# Nanobody design against a Bacillaceae cupin

The target is a cupin from Bacillaceae: MKIYSFKQNTGKSIQKFNSQHVSIHPLLKPDEPFQIGYFYLEANSVLGMHPAMCDQLLMITSGSGWVRVEGEEKIVVEPGMAVFWEEGEMHESGSEDGMTAIVAEGSRLDPERYLPTN

The starting binder is a nanobody, numbered sequentially along its chain: EVQLVESGGGVVQPGGSLRLSCAASGFTFSRHAMYWYRQAAGIERELIARISSHGTIDYVDSVKGRFTISRDNSENTMYLQMNSLRAEDTGLYYCAKRNRVDFLTATIIWGQGTLVTVSS

Backbone model:
């Protein structure tokens, strides 16, 4: 498991077209088809221990929660953090107070292309 | 059509070595994780080794230090170098690929298997 950041301070300010107070943080540019989903982790939720079905990038958008890999302790996650699991990694996630995230899944994701380590 | 073809099985004495190959076709090999499983008589197939598309390698404890998984993406081929073979390593050896169907759901594509017999 690797943890990356997409917080605004590592994003790109947009000045073209007379833009003001706008920035973008590129996330992924996969070369092959991939799927995107939106996770709703309610208060006191657990998505139980399972293998990643493919490369998986979980991008925290609101709330707070935790992630872990098999045999390791929980890591706290918050908005602007991205969690990467390679295909086959056993992992678990959850939230005490509620969390939302975007997940991208594909045969090969290369998150370090755009995302600095957290 | 995805196809996986194992080769290199045979009969070997305890302490001997074998090198298995898995020739893959019908998908972009370099972009997928690949797996070795084995099946001894009377038990379920067990995962023994994984190699990710990123080069991350994982083994079950029973084969660590004896088996080496590798891949050659230019030849669309995965390998398993098996050293210090033991009688309990006897079984059918399968290469495998996972196909994600949807979130939390995947299927497994199996090769036909290659037989390894370790006997004195």
């Amino acid at each position: 498991m690797k943890i990356y950041s997409f917080k605004q301070n590592t994003g790109k300010s947009i000045q073209k077209f007379n833009s003001q107070h706008v920035s973008i943080h590129p996330l992924l540019k996969p070369d092959e088809p991939f799927q995107i989903g939106y996770f709703y982790l309610e208060a006191n939720s657990v998505l139980g221990m399972h293998p990643a079905m493919c490369d998986q990038l979980l991008m925290i958008t609101s709330g707070s929660g935790w992630v872990r890999v098999e045999g390791e302790e929980k890591i706290v996650v918050e908005p602007g953090m991205a969690v990467f699991w390679e295909e086959g990694e056993m992992h678990e996630s959850g939230s005490e107070d509620g969390m939302t995230a975007i997940v991208a899944e594909g045969s090969r994701l290369d998150p370090e292309r755009y995302l600095p380590t957290n | 059509e995805v196809q996986l073809v194992e080769s290199g099985g045979g009969v070997v004495q305890p302490g001997g070595s074998l090198r298995l190959s898995c020739a893959a076709s019908g998908f972009t090999f370099s972009r997928h994780a690949m797996y070795w499983y084995r099946q001894a008589a009377g038990i379920e197939r067990e995962l023994i080794a994984r190699i990710s598309s990123h080069g991350t390698i994982d083994y079950v404890d029973s084969v660590k230090g004896r088996f080496t998984i590798s891949r050659d993406n230019s030849e669309n081929t995965m390998y398993l170098q098996m050293n210090s073979l033991r009688a309990e390593d006897t079984g059918l050896y399968y290469c495998a690929k996972r196909n994600r169907v949807d979130f939390l759901t995947a299927t497994i594509i199996w090769g036909q298997g290659t037989l390894v017999t370790v006997s004195s």

All structures and effects on binding described here come from computation, not from experiment.

Trial 1. The D102G variant is likely to bind the target about as well as the starting design. In the binder's CDR3, D102 hydrogen-bonds to target Q35, whereas glycine, with no side chain, only grazes Q35 and E105. Binder R100 also loses its salt bridge to target E105 and its packing against M53. The contacts do not explain why these losses cost so little. The starting design is kept.

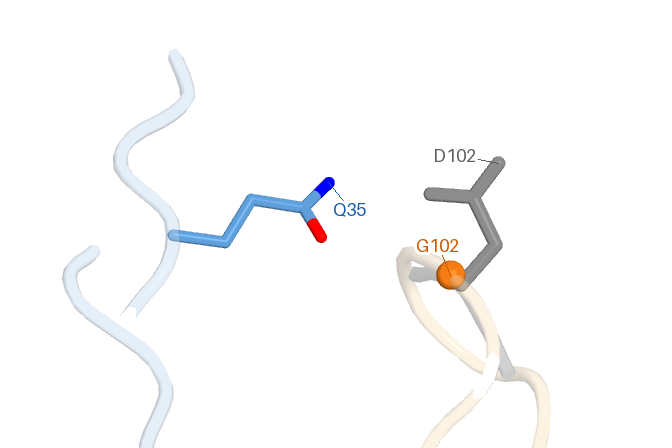
D102G beside target Q35, with the old side chain in gray, the new residue in orange and the target in blue. Throughout, dashed lines are the polar contacts of just the one model drawn; only those that persist from model to model count as bonds in the text.

Trial 2. The R100Y substitution is predicted to enhance affinity for the target. The CDR3 arginine lies against target Q35, M53, C54 and E105, with a hydrogen bond to Q35 and a salt bridge to E105. Tyrosine gives up Q35 but still packs against the other three and hydrogen-bonds to E105. Elsewhere, binder T28 loses its hydrogen bond to target E32. A rigid aromatic ring may suit the nonpolar methionine and cysteine better than a flexible, charged chain, while its hydroxyl still offers the glutamate a partner. This becomes the best design so far.

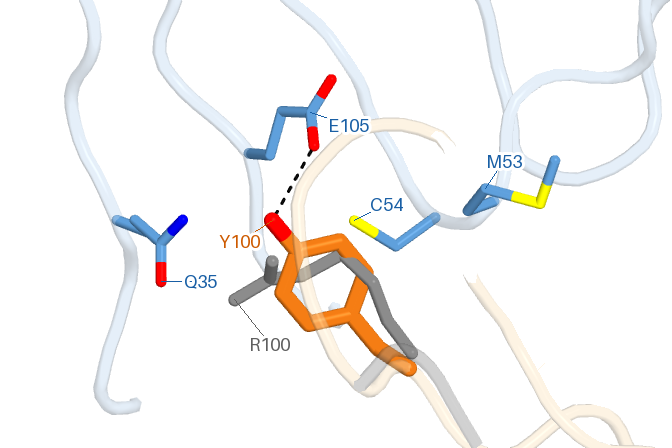
R100Y with target Q35, M53, C54 and E105.

Trial 3. Carrying S30F/S53Y/Y100R, the binder is expected to bind far worse than the best design so far. Beforehand, S30 in CDR1 just brushes target R108, and the backbone of S53 in CDR2 hydrogen-bonds to the same residue. The variant cannot be placed reliably on the target, so its contacts are unknown. Two large rings may crowd target R108, and Y100R undoes the previous gain, but the three effects cannot be separated. None of the mutations is kept.

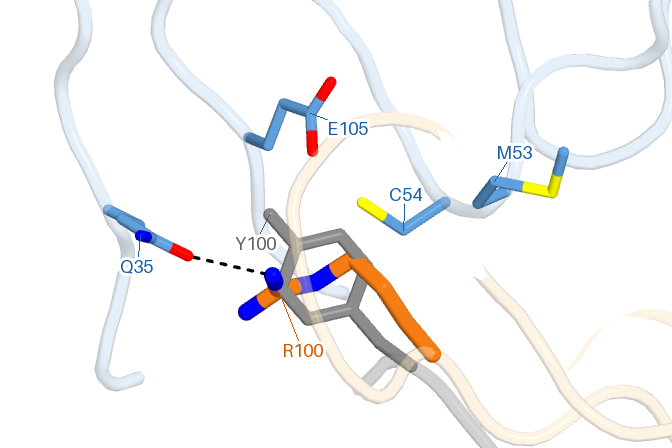
Y100R with target Q35, M53, C54 and E105.

Trial 4. Y100L yields a binder that is predicted to grip the target much less firmly than the best design so far. Leucine touches target Q35 and C54, but lacks tyrosine's packing against M53 and E105 and cannot hydrogen-bond to the glutamate. Binder D102 also loses its bond to target Q35, and a restored bond from binder T28 to target E32 does not compensate. Hydrophobicity alone appears insufficient here, and Y100 stays.

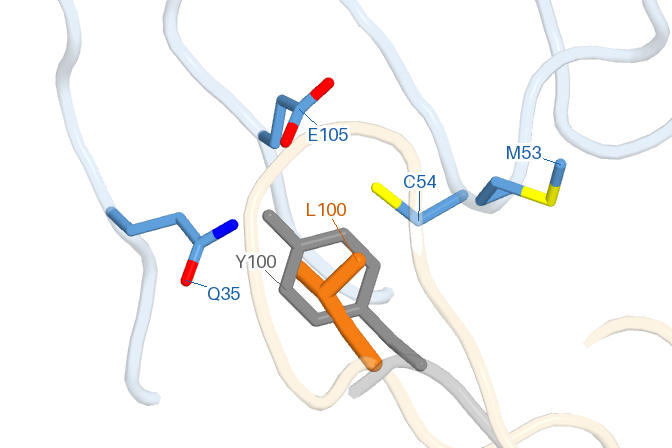
Y100L with target Q35, M53, C54 and E105.

Trial 5. The H54R/R98L variant is likely to bind the target more avidly than the best design so far. In CDR2, H54 hydrogen-bonds to target D55 and rests against F84, E86, R108 and D110. Arginine forms salt bridges with all three acidic residues, although it brings a like charge near target R108, and binder S53 loses its backbone bond to that residue. In CDR3, R98 touches target P51 and E87, and leucine keeps only the E87 contact. Charge pairing is a plausible source of the gain, but neither mutation is tested alone. Both are carried forward.

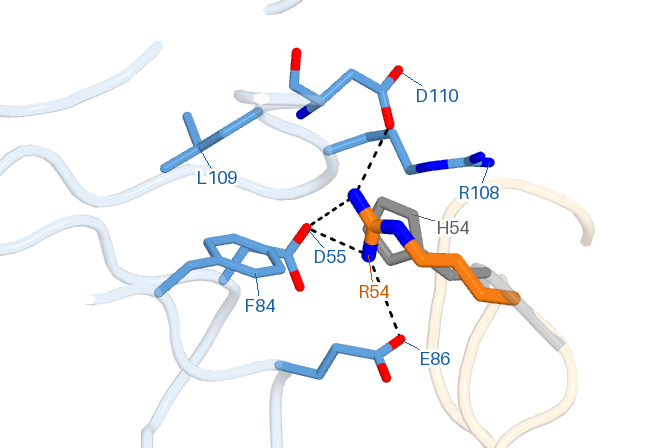
H54R with target D55, F84, E86, R108, L109 and D110.

Trial 6. The R54Y/I57K/D58T substitutions, all in CDR2, enhance predicted affinity over the best design so far. Tyrosine trades arginine's salt bridges for hydrogen bonds to target D55 and the backbone of D110. It packs against D55, F84, E86 and R108, and removes the like charge beside R108. Binder positions 57 and 58 make no lasting target contact before or after. Elsewhere, binder R31 gains hydrogen bonds to target S107, and binder R50 gains a salt bridge to target E86. The benefit could come from the ring, from indirect effects such as a more positive CDR2 near an acidic surface, or from both. All three mutations are carried forward.

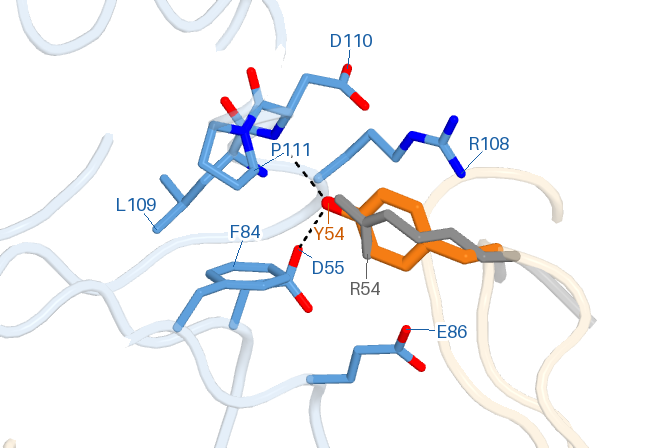
R54Y with target D55, F84, E86 and R108 to P111.

Trial 7. Carrying Y54W/F103P, the binder is modelled as binding worse than the best design so far. Tryptophan keeps the hydrogen bond to target D55 and packs broadly, but loses the bond to the D110 backbone. In CDR3, F103 covers the target's strand residues Q35, I36, G37, V103 and E105, of which proline reaches only E105. The links from binder R50 to target E86 and from binder D102 to target Q35 also disappear. Uncovering the strands is a likely cause, though the tryptophan may contribute. Neither mutation is kept.

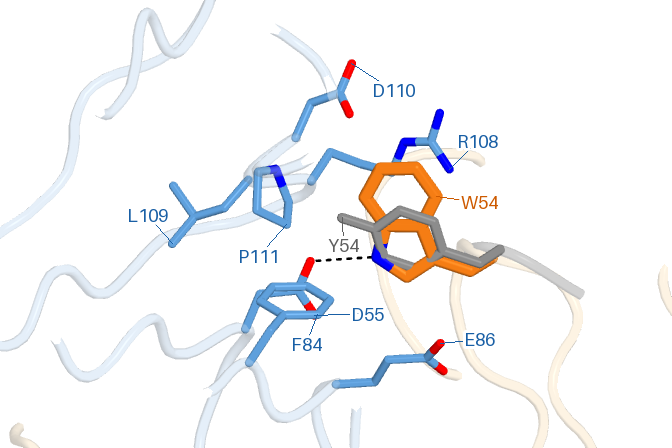
Y54W with target D55, F84, E86 and R108 to P111.

Trial 8. Y100P yields a binder that is expected to hold the target less firmly than the best design so far. Of tyrosine's three target partners, proline retains C54 and loses M53 and E105. Binder R31, R50 and D102 each lose a polar contact as well, to target S107, E86 and Q35 respectively. Proline is probably too short to span the site, and its constrained backbone may shift the loop. Y100 is retained.

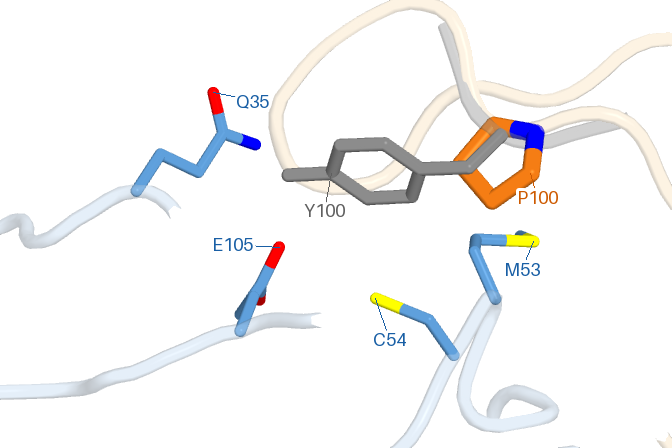
Y100P with target Q35, M53, C54 and E105.

Trial 9. The F103W variant is predicted to bind the target about as well as the best design so far. Tryptophan covers the same target residues as phenylalanine, namely Q35, I36, G37, V103 and E105, and binder Y100 picks up a hydrogen bond to target Q35. This patch seems to accept either flat aromatic side chain, with the larger ring finding no additional partner. The design keeps F103.

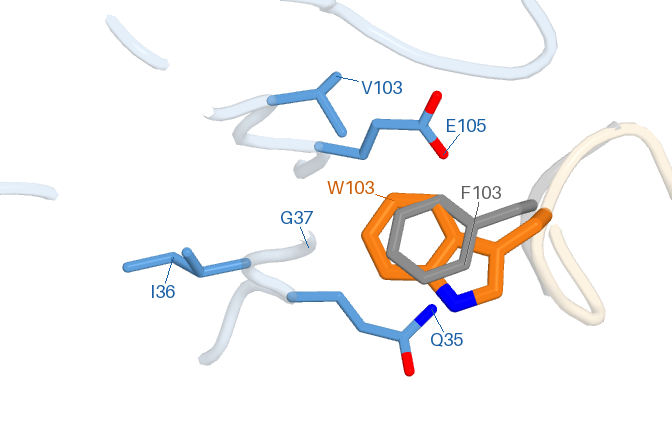
F103W with target Q35, I36, G37, V103 and E105.

Trial 10. The Y54H/Y100P/V101L substitutions reduce computed affinity relative to the best design so far. Histidine still hydrogen-bonds to target D55 and lies against F84, E86 and R108, bonding to the backbone of L109 in place of D110. Proline only skims target M53 and C54 and loses E105, while binder position 101 has no stable target contact as valine or leucine. Binder R50 and D102 again lose polar contacts. Since Y100P alone is unfavorable in trial 8, it could account for this result. The variant is dropped.

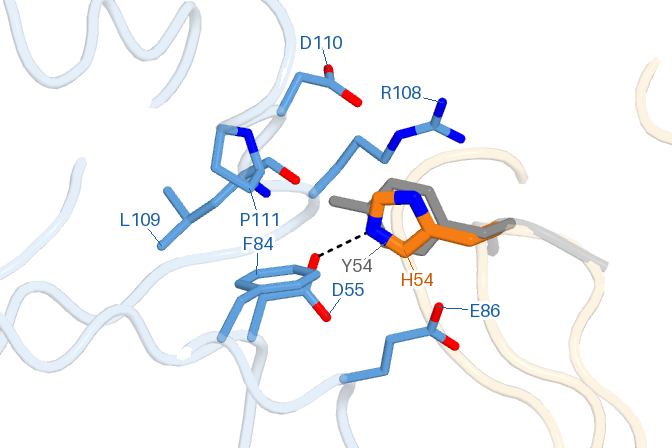
Y54H with target D55, F84, E86 and R108 to P111.

Trial 11. Carrying Y100H, the binder is predicted to bind worse than the best design so far. Histidine preserves the packing against target M53 and C54 and the hydrogen bond to E105, but no longer packs against that glutamate. In CDR1, binder R31 loses its hydrogen bonds to target S107, and binder A33 loses its backbone bond to target E87. The smaller ring may reach E105 only by shifting how the binder sits, which suggests that this hydrogen bond alone is not enough. Y100 stays.

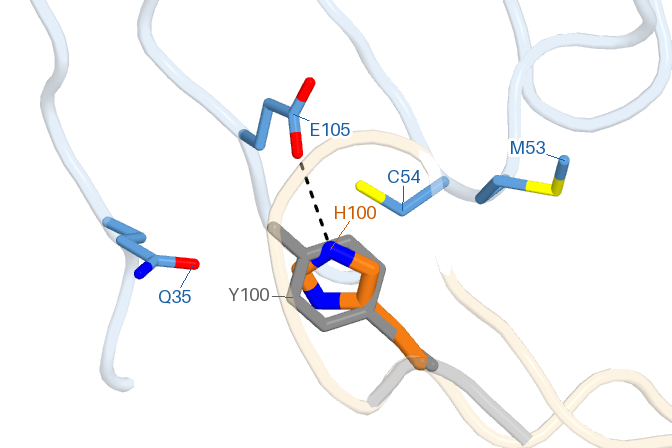
Y100H with target Q35, M53, C54 and E105.

Trial 12. N99K/Y100H yields a binder whose modelled grip on the target is less firm than that of the best design so far. Binder position 99, in CDR3, makes no persistent target contact as either asparagine or lysine. Histidine behaves as in trial 11, with the same CDR1 bonds to target S107 and E87 missing. The added positive charge apparently offers no rescue, and neither mutation is kept.

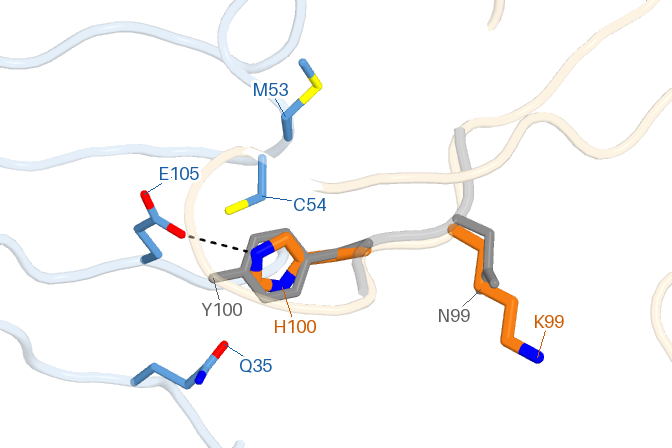
N99K/Y100H with target Q35, M53, C54 and E105.

Trial 13. The Y54H/T105S variant is likely to bind the target about as well as the best design so far. Histidine hydrogen-bonds to target D55, R108 and the backbone of L109, and retains most of tyrosine's packing. In CDR3, threonine and serine at 105 both just graze target M53. Binder R31 loses its bond to the target S107 backbone, and binder R50 its salt bridge to target E86, at little apparent cost. Histidine thus seems a workable alternative at 54, which cautions against crediting that position alone for trials 5 and 6. The best design so far is unchanged.

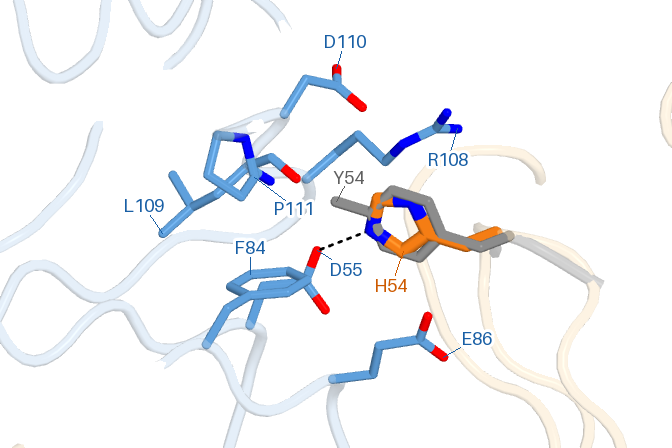
Y54H beside target D55, F84, E86 and R108 to P111.

Trial 14. The T28S/Y54H/Y100P substitutions are expected to reduce affinity compared with the best design so far. In CDR1, T28 has only a glancing contact with target E32, which serine does not maintain. Histidine bonds to target D55 and the L109 backbone but loses the packing against F84. Proline again lets go of target E105 and scarcely reaches M53 and C54. Set beside trials 8 and 13, this points to proline as the probable main liability. The variant is discarded.

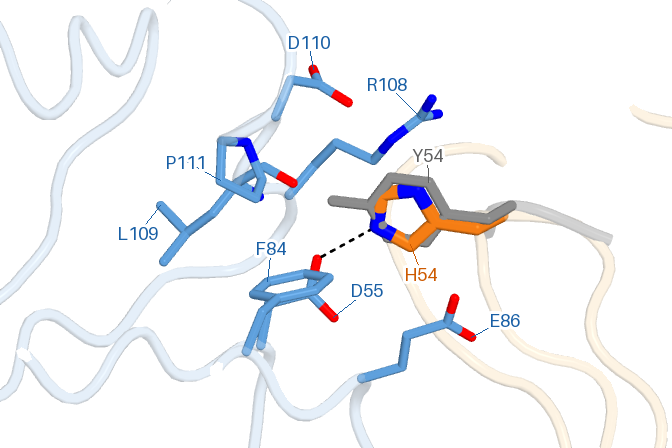
Y54H among target D55, F84, E86 and R108 to P111.

Trial 15. Carrying S53W/Y54H, the binder is predicted to bind far worse than the best design so far. Binder S53 sits against target R108 and hydrogen-bonds to it through the backbone. Tryptophan still touches R108 but loses that bond and instead bonds to target D55, the former partner of binder Y54. The neighboring histidine is left with only target E86. Binder R31 and A33 lose their hydrogen bonds to target S107 and E87, and R31 comes near the like charge of target R108. Because Y54H is tolerated in trial 13, the likelier cause is a bulky residue at 53 displacing its neighbor. Neither mutation is kept.

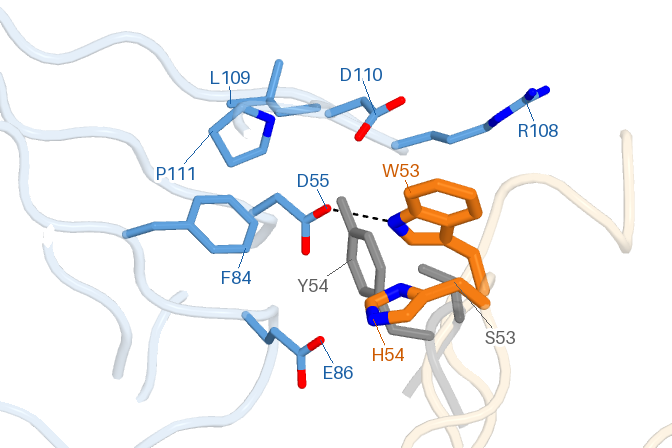
S53W/Y54H with target D55, F84, E86 and R108 to P111.

Trial 16. S53A/Y54H/Y100P yields a binder that is computed to grip the target much less firmly than the best design so far. Alanine makes only faint contact with target R108, and the backbone hydrogen bond is gone. Histidine keeps its bond to target D55 but has neither F84 packing nor a bond to the target backbone, and proline again loses E105. The drop is larger than in trials 10 and 14, which share Y54H/Y100P, suggesting that serine at 53 offers more than small size. S53A is not tested alone, however. The variant is not kept.

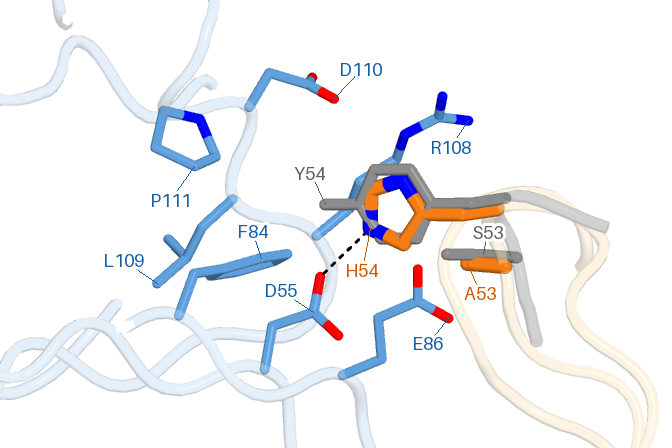
S53A/Y54H with target D55, F84, E86 and R108 to P111.

The best design overall comes from trial 6 and carries H54Y/I57K/D58T/R98L/R100Y relative to the start: EVQLVESGGGVVQPGGSLRLSCAASGFTFSRHAMYWYRQAAGIERELIARISSYGTKTYVDSVKGRFTISRDNSENTMYLQMNSLRAEDTGLYYCAKLNYVDFLTATIIWGQGTLVTVSS

It is predicted to bind far better than the starting design, although confidence in its modelled interface is only moderate.

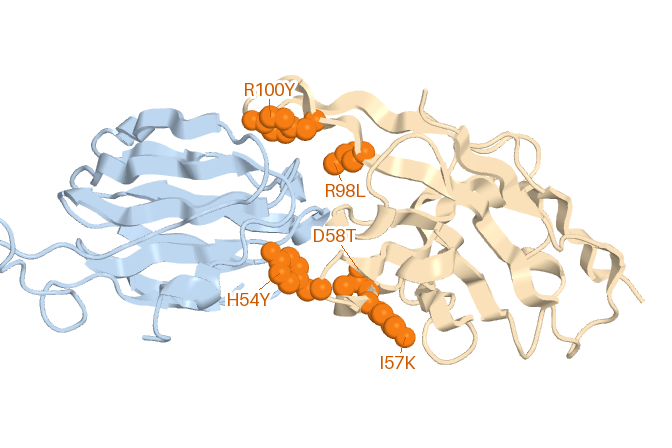
The final complex, with the target in pale blue, the binder in pale orange and the side chains that differ from the start as orange spheres.

Against this target, the predictions favor three aromatic side chains supported by polar contacts. The clearest preference is tyrosine at binder position 100, which spans target M53, C54 and E105 and hydrogen-bonds to the glutamate. Binder position 103 takes phenylalanine or tryptophan over the target strands around G37 and V103. Binder position 54 suits a ring that can hydrogen-bond to target D55 while packing against F84, E86 and R108, with tyrosine and apparently histidine both serving.

Around these, the favored design keeps binder S53 against target R108, binder R31 paired with target E32 and S107, and binder Y35, R50, S52 and T56 as polar partners for target E86 and E87. Binder K57, T58 and L98 belong to favorable combinations, but their individual value is unknown. The predictions argue against leucine, proline, histidine or a return to arginine at binder position 100. On the weaker evidence of combined mutations, they also argue against proline at 103 and against replacing serine at 53 with either a bulky ring or alanine.